Student: The target is the regulatory protein RecX from Francisella.

Target sequence: MSLSKEKNYLLYLLAKQDYSRKQLFDKLTARENISNDEIVTLLDEFEKHKWLSDDRFARVFIISEISKYRGKRRIVNTAVYQKAVNYLLYNGFNFDEINFAISGEI

Starting minibinder: MSEAERVFSRLMDAAERAQDDVSPENLDAAERLLEKYRRELAQAGQPDSAKARRRIRIVKQLIELLKAQ

Modelled complex:
Amino acid sequence: MSLSKEKNYLLYLLAKQDYSRKQLFDKLTARENISNDEIVTLLDEFEKHKWLSDDRFARVFIISEISKYRGKRRIVNTAVYQKAVNYLLYNGFNFDEINFAISGEI
Amino acid sequence: MSEAERVFSRLMDAAERAQDDVSPENLDAAERLLEKYRRELAQAGQPDSAKARRRIRIVKQLIELLKAQ
């Protein structure tokens, strides 16, 4: 069974912006034409080629959230970080991964 | 919006058309726009940004996969 259309779809998405592995997994299951095992294999290939990177996604997301407050005379506080952490947890990250991403950017 | 970003938007439109209808004409249009994007980045003084390099690498891979079909 060919996965060519699925590969093209993911490359198109990833050219436009970063996505997490979980986001892409959910998009592919929503299409209902590819098994979970095939999705895992495809996403593993994409990670191997560095087209997909959860670490990059988390860093870009955190920087973007912090940037929203720099020009508004706001202090980045616990609530801003908690919101970003909760979003990353929902998207398949664990605390160790999130903490590593935060320490690399702050 | 910068001219490079406008060209990138057109590039992605052309890539979508080539996905929908794989033909030499559509592939050539996407390749010409990819080359134009590279030139616009150089003219803007930002040819080596990590974002631009990633975009170029991924779009080239997409075009290569379409050609193999």
């Amino acid at each position: 069974m060919s996965l060519s259309k699925e590969k093209n779809y993911l490359l198109y998405l990833l050219a436009k912006q970063d996505y997490s592995r979980k986001q892409l997994f959910d998009k592919l299951t929503a299409r209902e034409n590819i098994s979970n095992d095939e999705i895992v294999t495809l996403l593993d290939e994409f990670e191997k080629h560095k087209w997909l990177s959860d670490d990059r996604f988390a860093r870009v997301f955190i920087i973007s959230e912090i940037s929203k407050y720099r020009g508004k005379r706001r202090i980045v506080n616990t609530a801003v970080y908690q919101k970003a952490v909760n979003y990353l947890l929902y998207n398949g990250f664990n605390f160790d991964e999130i903490n590593f991403a935060i320490s690399g950017e702050i | 919006m910068s001219e490079a970003e406008r060209v990138f938007s057109r590039l992605m439109d052309a890539a979508e058309r080539a996905q929908d209808d794989v033909s030499p004409e559509n592939l050539d249009a996407a390749e010409r726009l990819l080359e134009k994007y590279r030139r616009e980045l150089a003219q803007a003084g930002q040819p080596d940004s990590a974002k631009a390099r990633r975009r170029i690498r991924i779009v080239k891979q997409l075009i290569e996969l379409l050609k193999a079909q």

All structures and binding changes here are computed predictions, not experimental observations.

The binder's Leu62, in helix 3, packs against target Asn8, Leu11 and Tyr12. How would you describe the impact of L62Y on binding?

Tutor: Strongly negative, most likely. No reliable complex is predicted. Tyrosine's long, rigid ring and polar hydroxyl probably fit poorly where leucine sits.

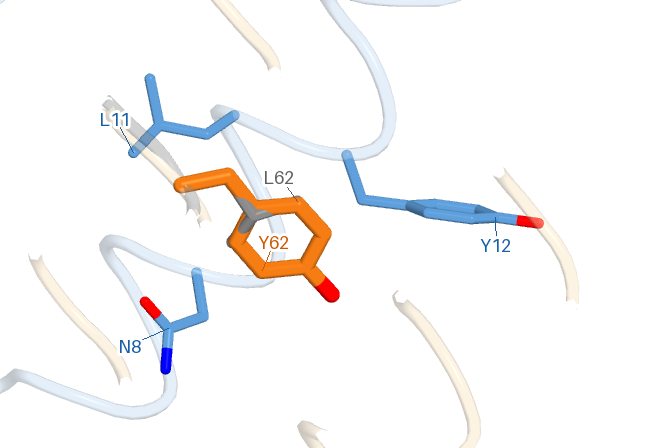
L62Y near target Asn8, Leu11 and Tyr12, with the old side chain gray, the new one orange and target residues blue. Dashes in these pictures mark polar contacts in a single prediction; only those that persist from model to model count as bonds in the text.

Student: Binder Arg54 forms a salt bridge with target Asp18, hydrogen-bonds to the backbone of Leu14 and Trp51, and lies against Arg56. Binder Leu66 only grazes target Asn8. If we introduce R54Q, L62E and L66V, should we expect improvement?

Tutor: No, expect a steep decline, with no dependable binding mode. Losing the salt bridge or putting a charge against target Leu11 could each hurt, but their effects can't be separated.

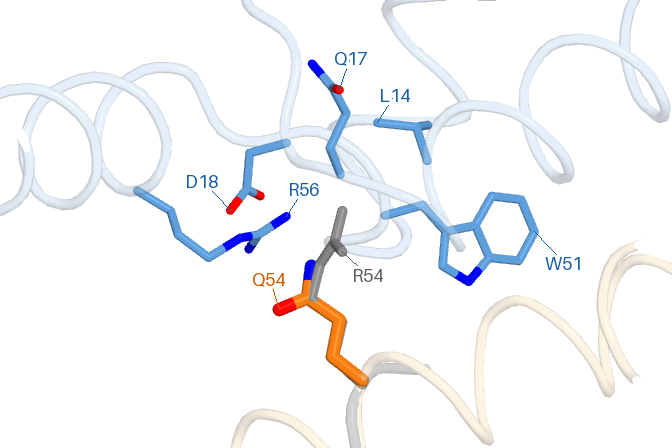
R54Q overlaid on the earlier pose, near target Leu14, Asp18, Trp51 and Arg56.

Student: In binder helix 1, Glu16 brushes target Tyr12, and Gln19 touches Asn8 and hydrogen-bonds to its backbone. The binder's loop residue Val22 makes no lasting contact. Does the E16S, Q19M, V22A variant retain less affinity than the starting design?

Tutor: No, it is predicted to hold more, and it becomes the current lead. Ser16 and Met19 both pack on target Tyr12, Met19 still touches Asn8, and binder Gln69 gains a hydrogen bond to Asn8. Ala22 stays out of contact. Better coverage of the aromatic ring may help, though no single mutation can take the credit.

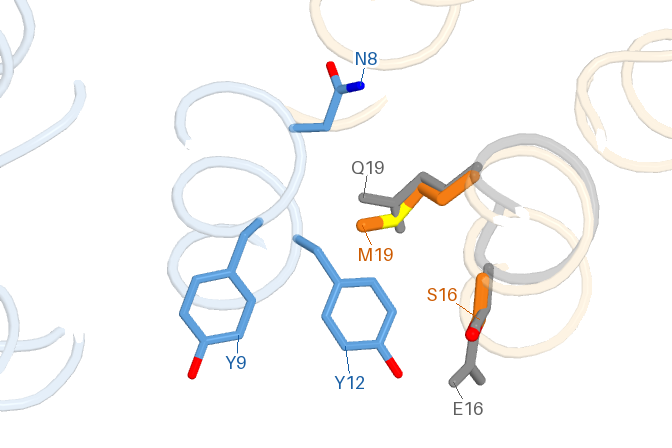
Q19M and E16S near target Asn8, Tyr9 and Tyr12.

Student: Could L66K, at that helix 3 position skimming target Asn8, give the binder a tighter hold?

Tutor: No, a far looser hold is predicted, with no trustworthy placement. Leucine's faint contact doesn't explain so large a loss.

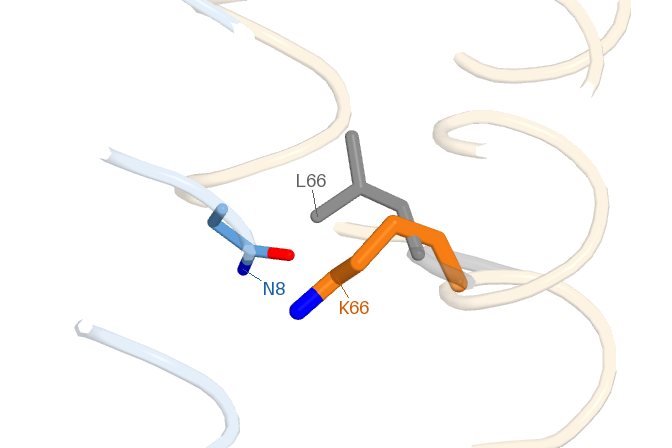
L66K beside target Asn8.

Student: Binder Met12, in helix 1, rests on target Tyr12, Ala15 and Lys16. True or false: M12L would outperform the current lead.

Tutor: False, it is expected to underperform. Leucine keeps Tyr12 and Lys16 but loses Ala15. Methionine's longer, unbranched chain seems better able to span all three.

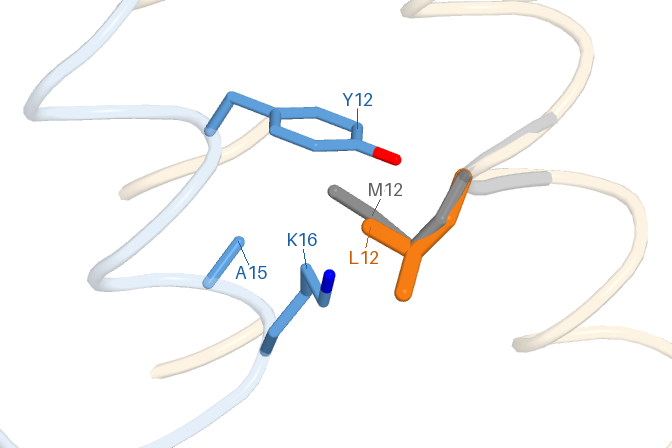
M12L near target Tyr12, Ala15 and Lys16.

Student: What impact would L62M have, replacing the leucine against target Asn8, Leu11 and Tyr12?

Tutor: Negative, most likely. Met62 keeps Leu11 and Tyr12, while binder Leu66 takes over touching Asn8. The binder also loses Ser16's packing on target Tyr12 and Gln69's bond to Asn8. Being hydrophobic apparently isn't enough here: leucine's shape matters too.

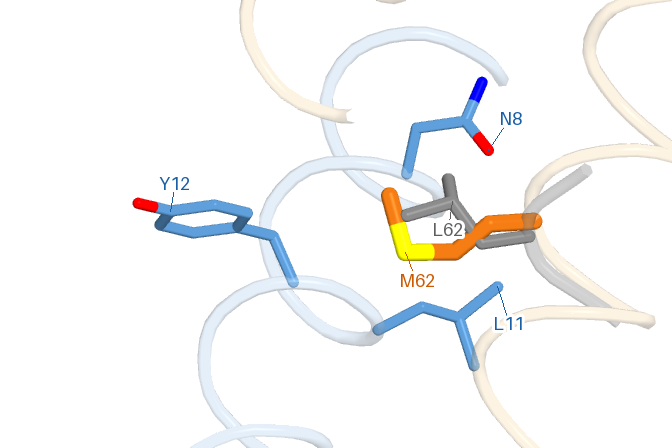
L62M near target Asn8, Leu11 and Tyr12.

Student: Binder Phe8 lightly touches target Ala15 and Lys16, binder Ala50 has no stable contact, and the terminal Gln69 bonds to target Asn8. With F8Y, A50F and Q69L, should we expect improvement?

Tutor: No, expect a sharp decline. This candidate has no convincing docked structure. Leucine cannot make glutamine's side-chain hydrogen bond, but either new aromatic side chain could also be responsible.

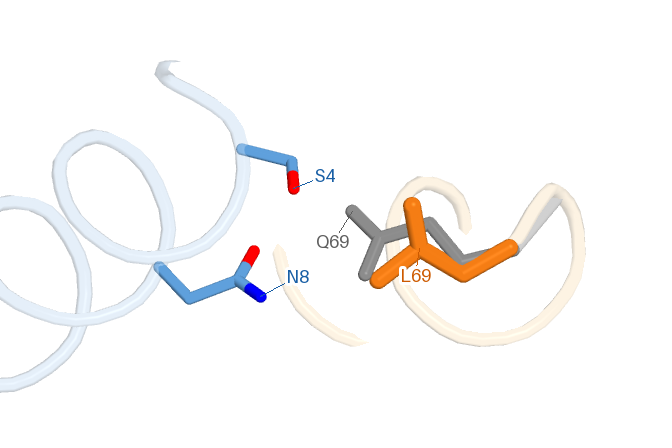
Q69L overlaid on the earlier pose, near target Ser4 and Asn8.

Student: Binder Met19 packs on target Asn8 and Tyr12, while binder Ser9 and Leu41 make no steady contact. Does the S9G, M19Q, L41F variant retain less affinity than the current lead?

Tutor: Yes, it is predicted to retain less. Gln19 regains its bond to the backbone of target Asn8 and touches Tyr12, but binder Gln69 loses its bond to Asn8. Gly9 and Phe41 remain out of contact, yet glycine can weaken a helix and phenylalanine might crowd the fold. We can't blame position 19 alone.

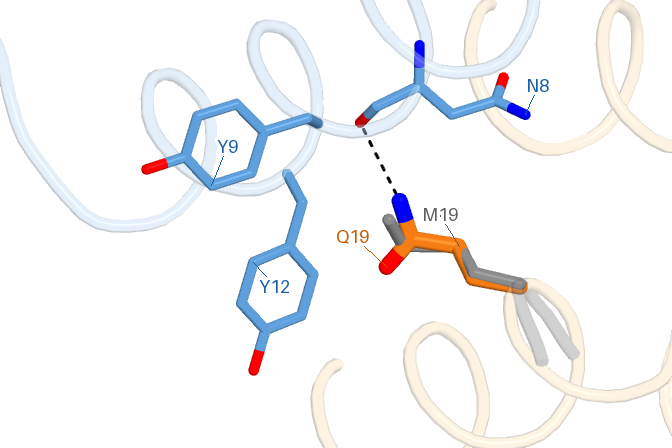
M19Q near target Asn8, Tyr9 and Tyr12.

Student: Binder Arg54, in helix 3, still reaches target Asp18 and the backbone of Leu14 and Trp51. Could R54V tighten the hold?

Tutor: No, the modelled hold is much looser, with no reliable pose. Valine is short, uncharged and less suited to helices. This spot probably wants a long, polar side chain.

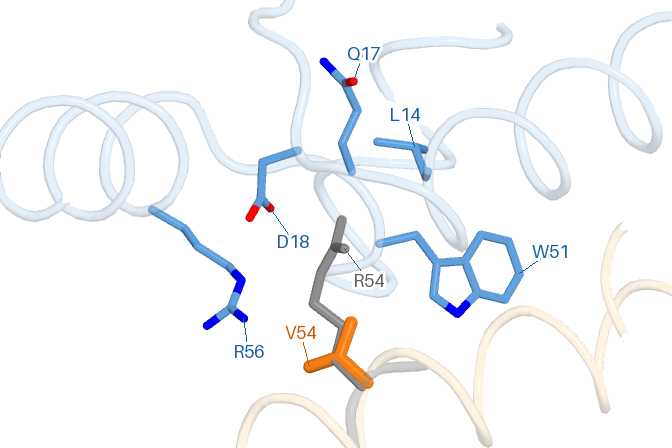
R54V overlaid on the earlier pose, near target Leu14, Asp18, Trp51 and Arg56.

Student: True or false: M12V, replacing the methionine across target Tyr12, Ala15 and Lys16, would beat the current lead.

Tutor: False, it is expected to fall far behind, and no credible complex emerges. Methionine, leucine and valine fare worse as they shorten, which suggests that reach matters here.

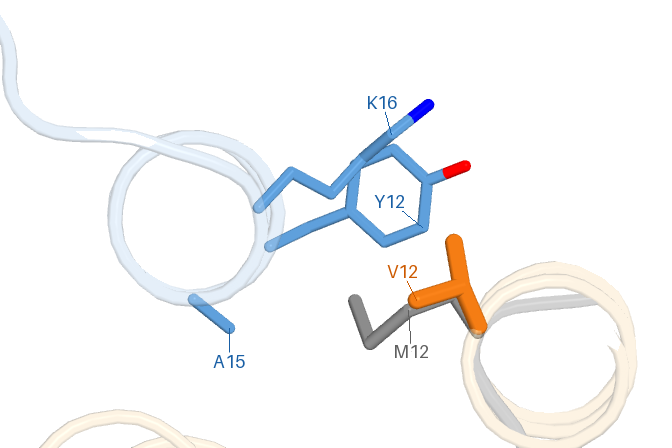
M12V overlaid on the earlier pose, near target Tyr12, Ala15 and Lys16.

Student: Binder Ile58, in helix 3, sits against target Leu11, Leu14 and Ala15. How would you describe the impact of I58S?

Tutor: Negative, most likely. Serine keeps Leu14 and Ala15 but loses Leu11. Binder Arg54 trades its bonds to target Asp18 and Trp51 for backbone bonds to Ala15 and Lys16, and binder Ser16 leaves target Tyr12. A small polar residue probably underfills this hydrophobic patch.

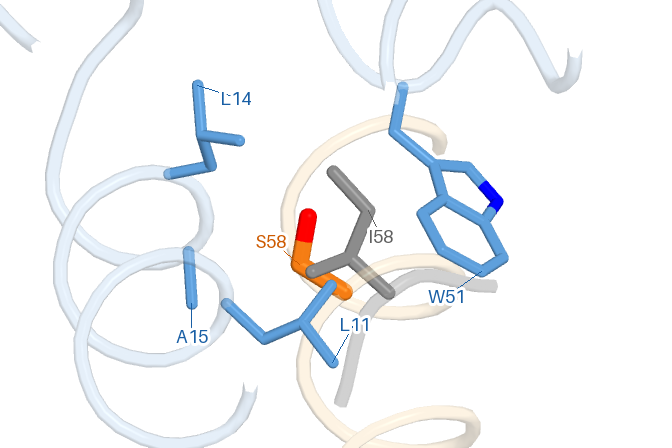
I58S near target Leu11, Leu14, Ala15 and Trp51.

Student: In the current lead, binder Leu65, late in helix 3, packs on target Lys7. If we introduce L65N, should we expect improvement?

Tutor: Yes, improvement is expected, and this candidate becomes the current lead. Asn65 hydrogen-bonds to target Asn8, and binder Arg55 gains a bond to the backbone of target Ala15. A small amide plausibly suits this polar edge. Binder Arg54 loses its salt bridge and both backbone bonds, so those particular interactions appear dispensable.

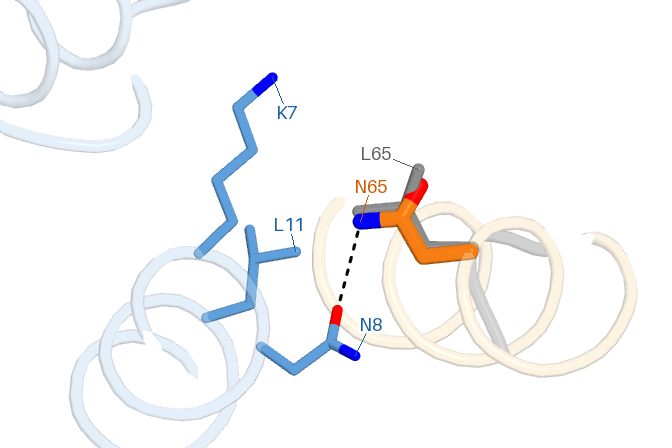
L65N near target Lys7, Asn8 and Leu11.

Student: Now binder Phe8 packs on target Ala15, binder Arg54 on target Arg56, and binder Ile58 on target Leu11, Leu14, Ala15 and Trp51. Does the F8W, R54Y, I58F variant retain less affinity?

Tutor: Yes, far less is predicted, with no dependable arrangement. These bulky rings may overcrowd the interface, though none is isolated as the cause.

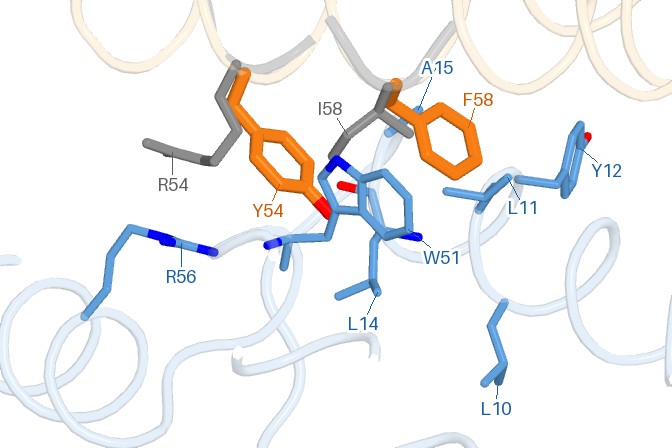
I58F and R54Y overlaid on the earlier pose, near target Leu11, Leu14, Ala15, Trp51 and Arg56.

Student: Binder Leu62 still touches target Asn8, Leu11 and Tyr12. Could L62F give a tighter hold?

Tutor: No, a looser one is predicted. Phe62 keeps Asn8 and Leu11 but loses Tyr12. The binder's Ala15 and Leu66 pick up target Tyr12 and Asn8, respectively, while its Arg55 and Asn65 lose their hydrogen bonds. The ring probably shifts how the helices sit.

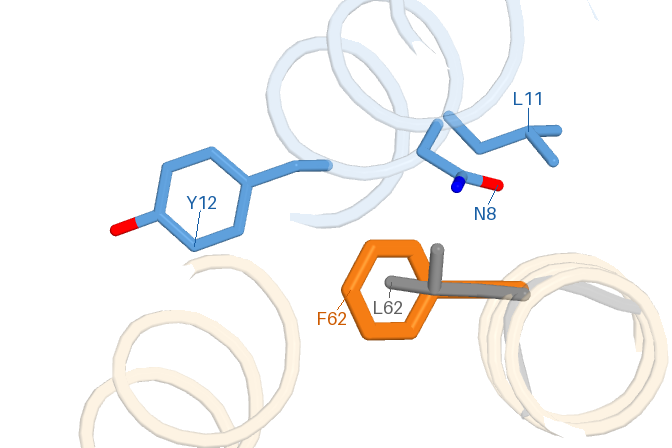
L62F near target Asn8, Leu11 and Tyr12.

Student: Binder Phe8 touches target Ala15, binder Arg55 bonds to that alanine's backbone, and binder Asn65 bonds to target Asn8. True or false: F8Y, R55E and N65Q together would outperform the current lead.

Tutor: False, they are expected to do much worse, leaving the pose uncertain. Glutamate can't donate arginine's hydrogen bond, and glutamine may overshoot Asn8. F8Y appears in an earlier steep decline too, but never alone.

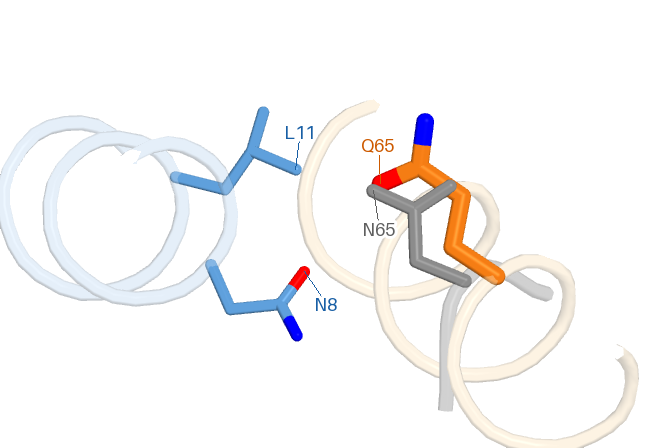
N65Q overlaid on the earlier pose, near target Asn8 and Leu11.

Student: Binder Gln69 now just brushes target Ser4 and Asn8, while binder Phe8 and Leu62 keep their contacts. What impact would F8M, L62F and Q69Y have?

Tutor: Strongly negative, most likely. Met8 loses target Ala15, Phe62 touches Asn8, Leu11 and Tyr12, and Tyr69 packs on Ser4. Binder Met19 loses target Asn8. The drop exceeds that for L62F alone, suggesting that at least one of the other mutations adds harm.

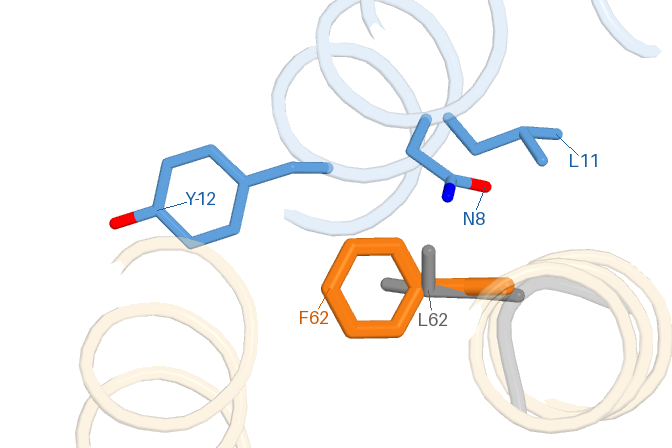
L62F near target Asn8, Leu11 and Tyr12.

Student: Which design comes out best overall?

Tutor: The one carrying E16S, Q19M, V22A and L65N. It has a confidently modelled interface and is predicted to bind far better than the starting design.

Final sequence: MSEAERVFSRLMDAASRAMDDASPENLDAAERLLEKYRRELAQAGQPDSAKARRRIRIVKQLIENLKAQ

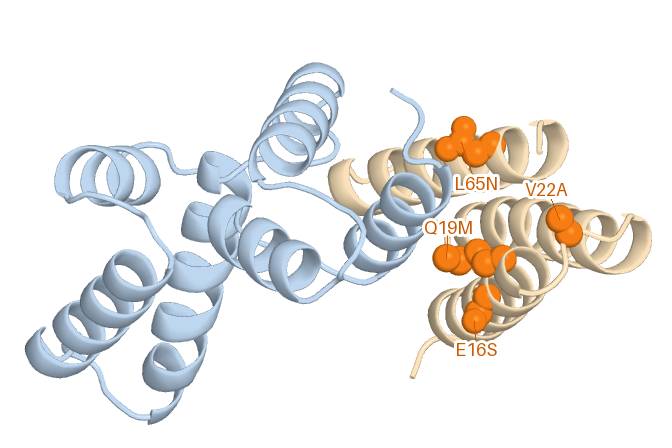
The whole final complex, with the target pale blue, the binder pale orange and side chains that differ from the start as orange spheres.

Student: So what does this target want from a binder?

Tutor: The predictions favor closely fitted hydrophobic side chains over the target helix bearing Leu11, Tyr12, Leu14 and Ala15. On the binder, that means a long, flexible methionine at 12, isoleucine at 58 and leucine at 62. Binder Phe8 and Gln61 extend the packing to target Ala15 and Trp51, respectively, and Ser16 and Met19, supported only in combination, cover target Tyr12.

At the edges, the predictions favor polar binder residues: Asn65 bonding to target Asn8, Arg55 reaching the backbone of target Ala15, and a long arginine at 54, even without its salt bridge. They argue against shorter side chains at 12, 54 or 58, aromatic rings or methionine at 62, and lysine at 66.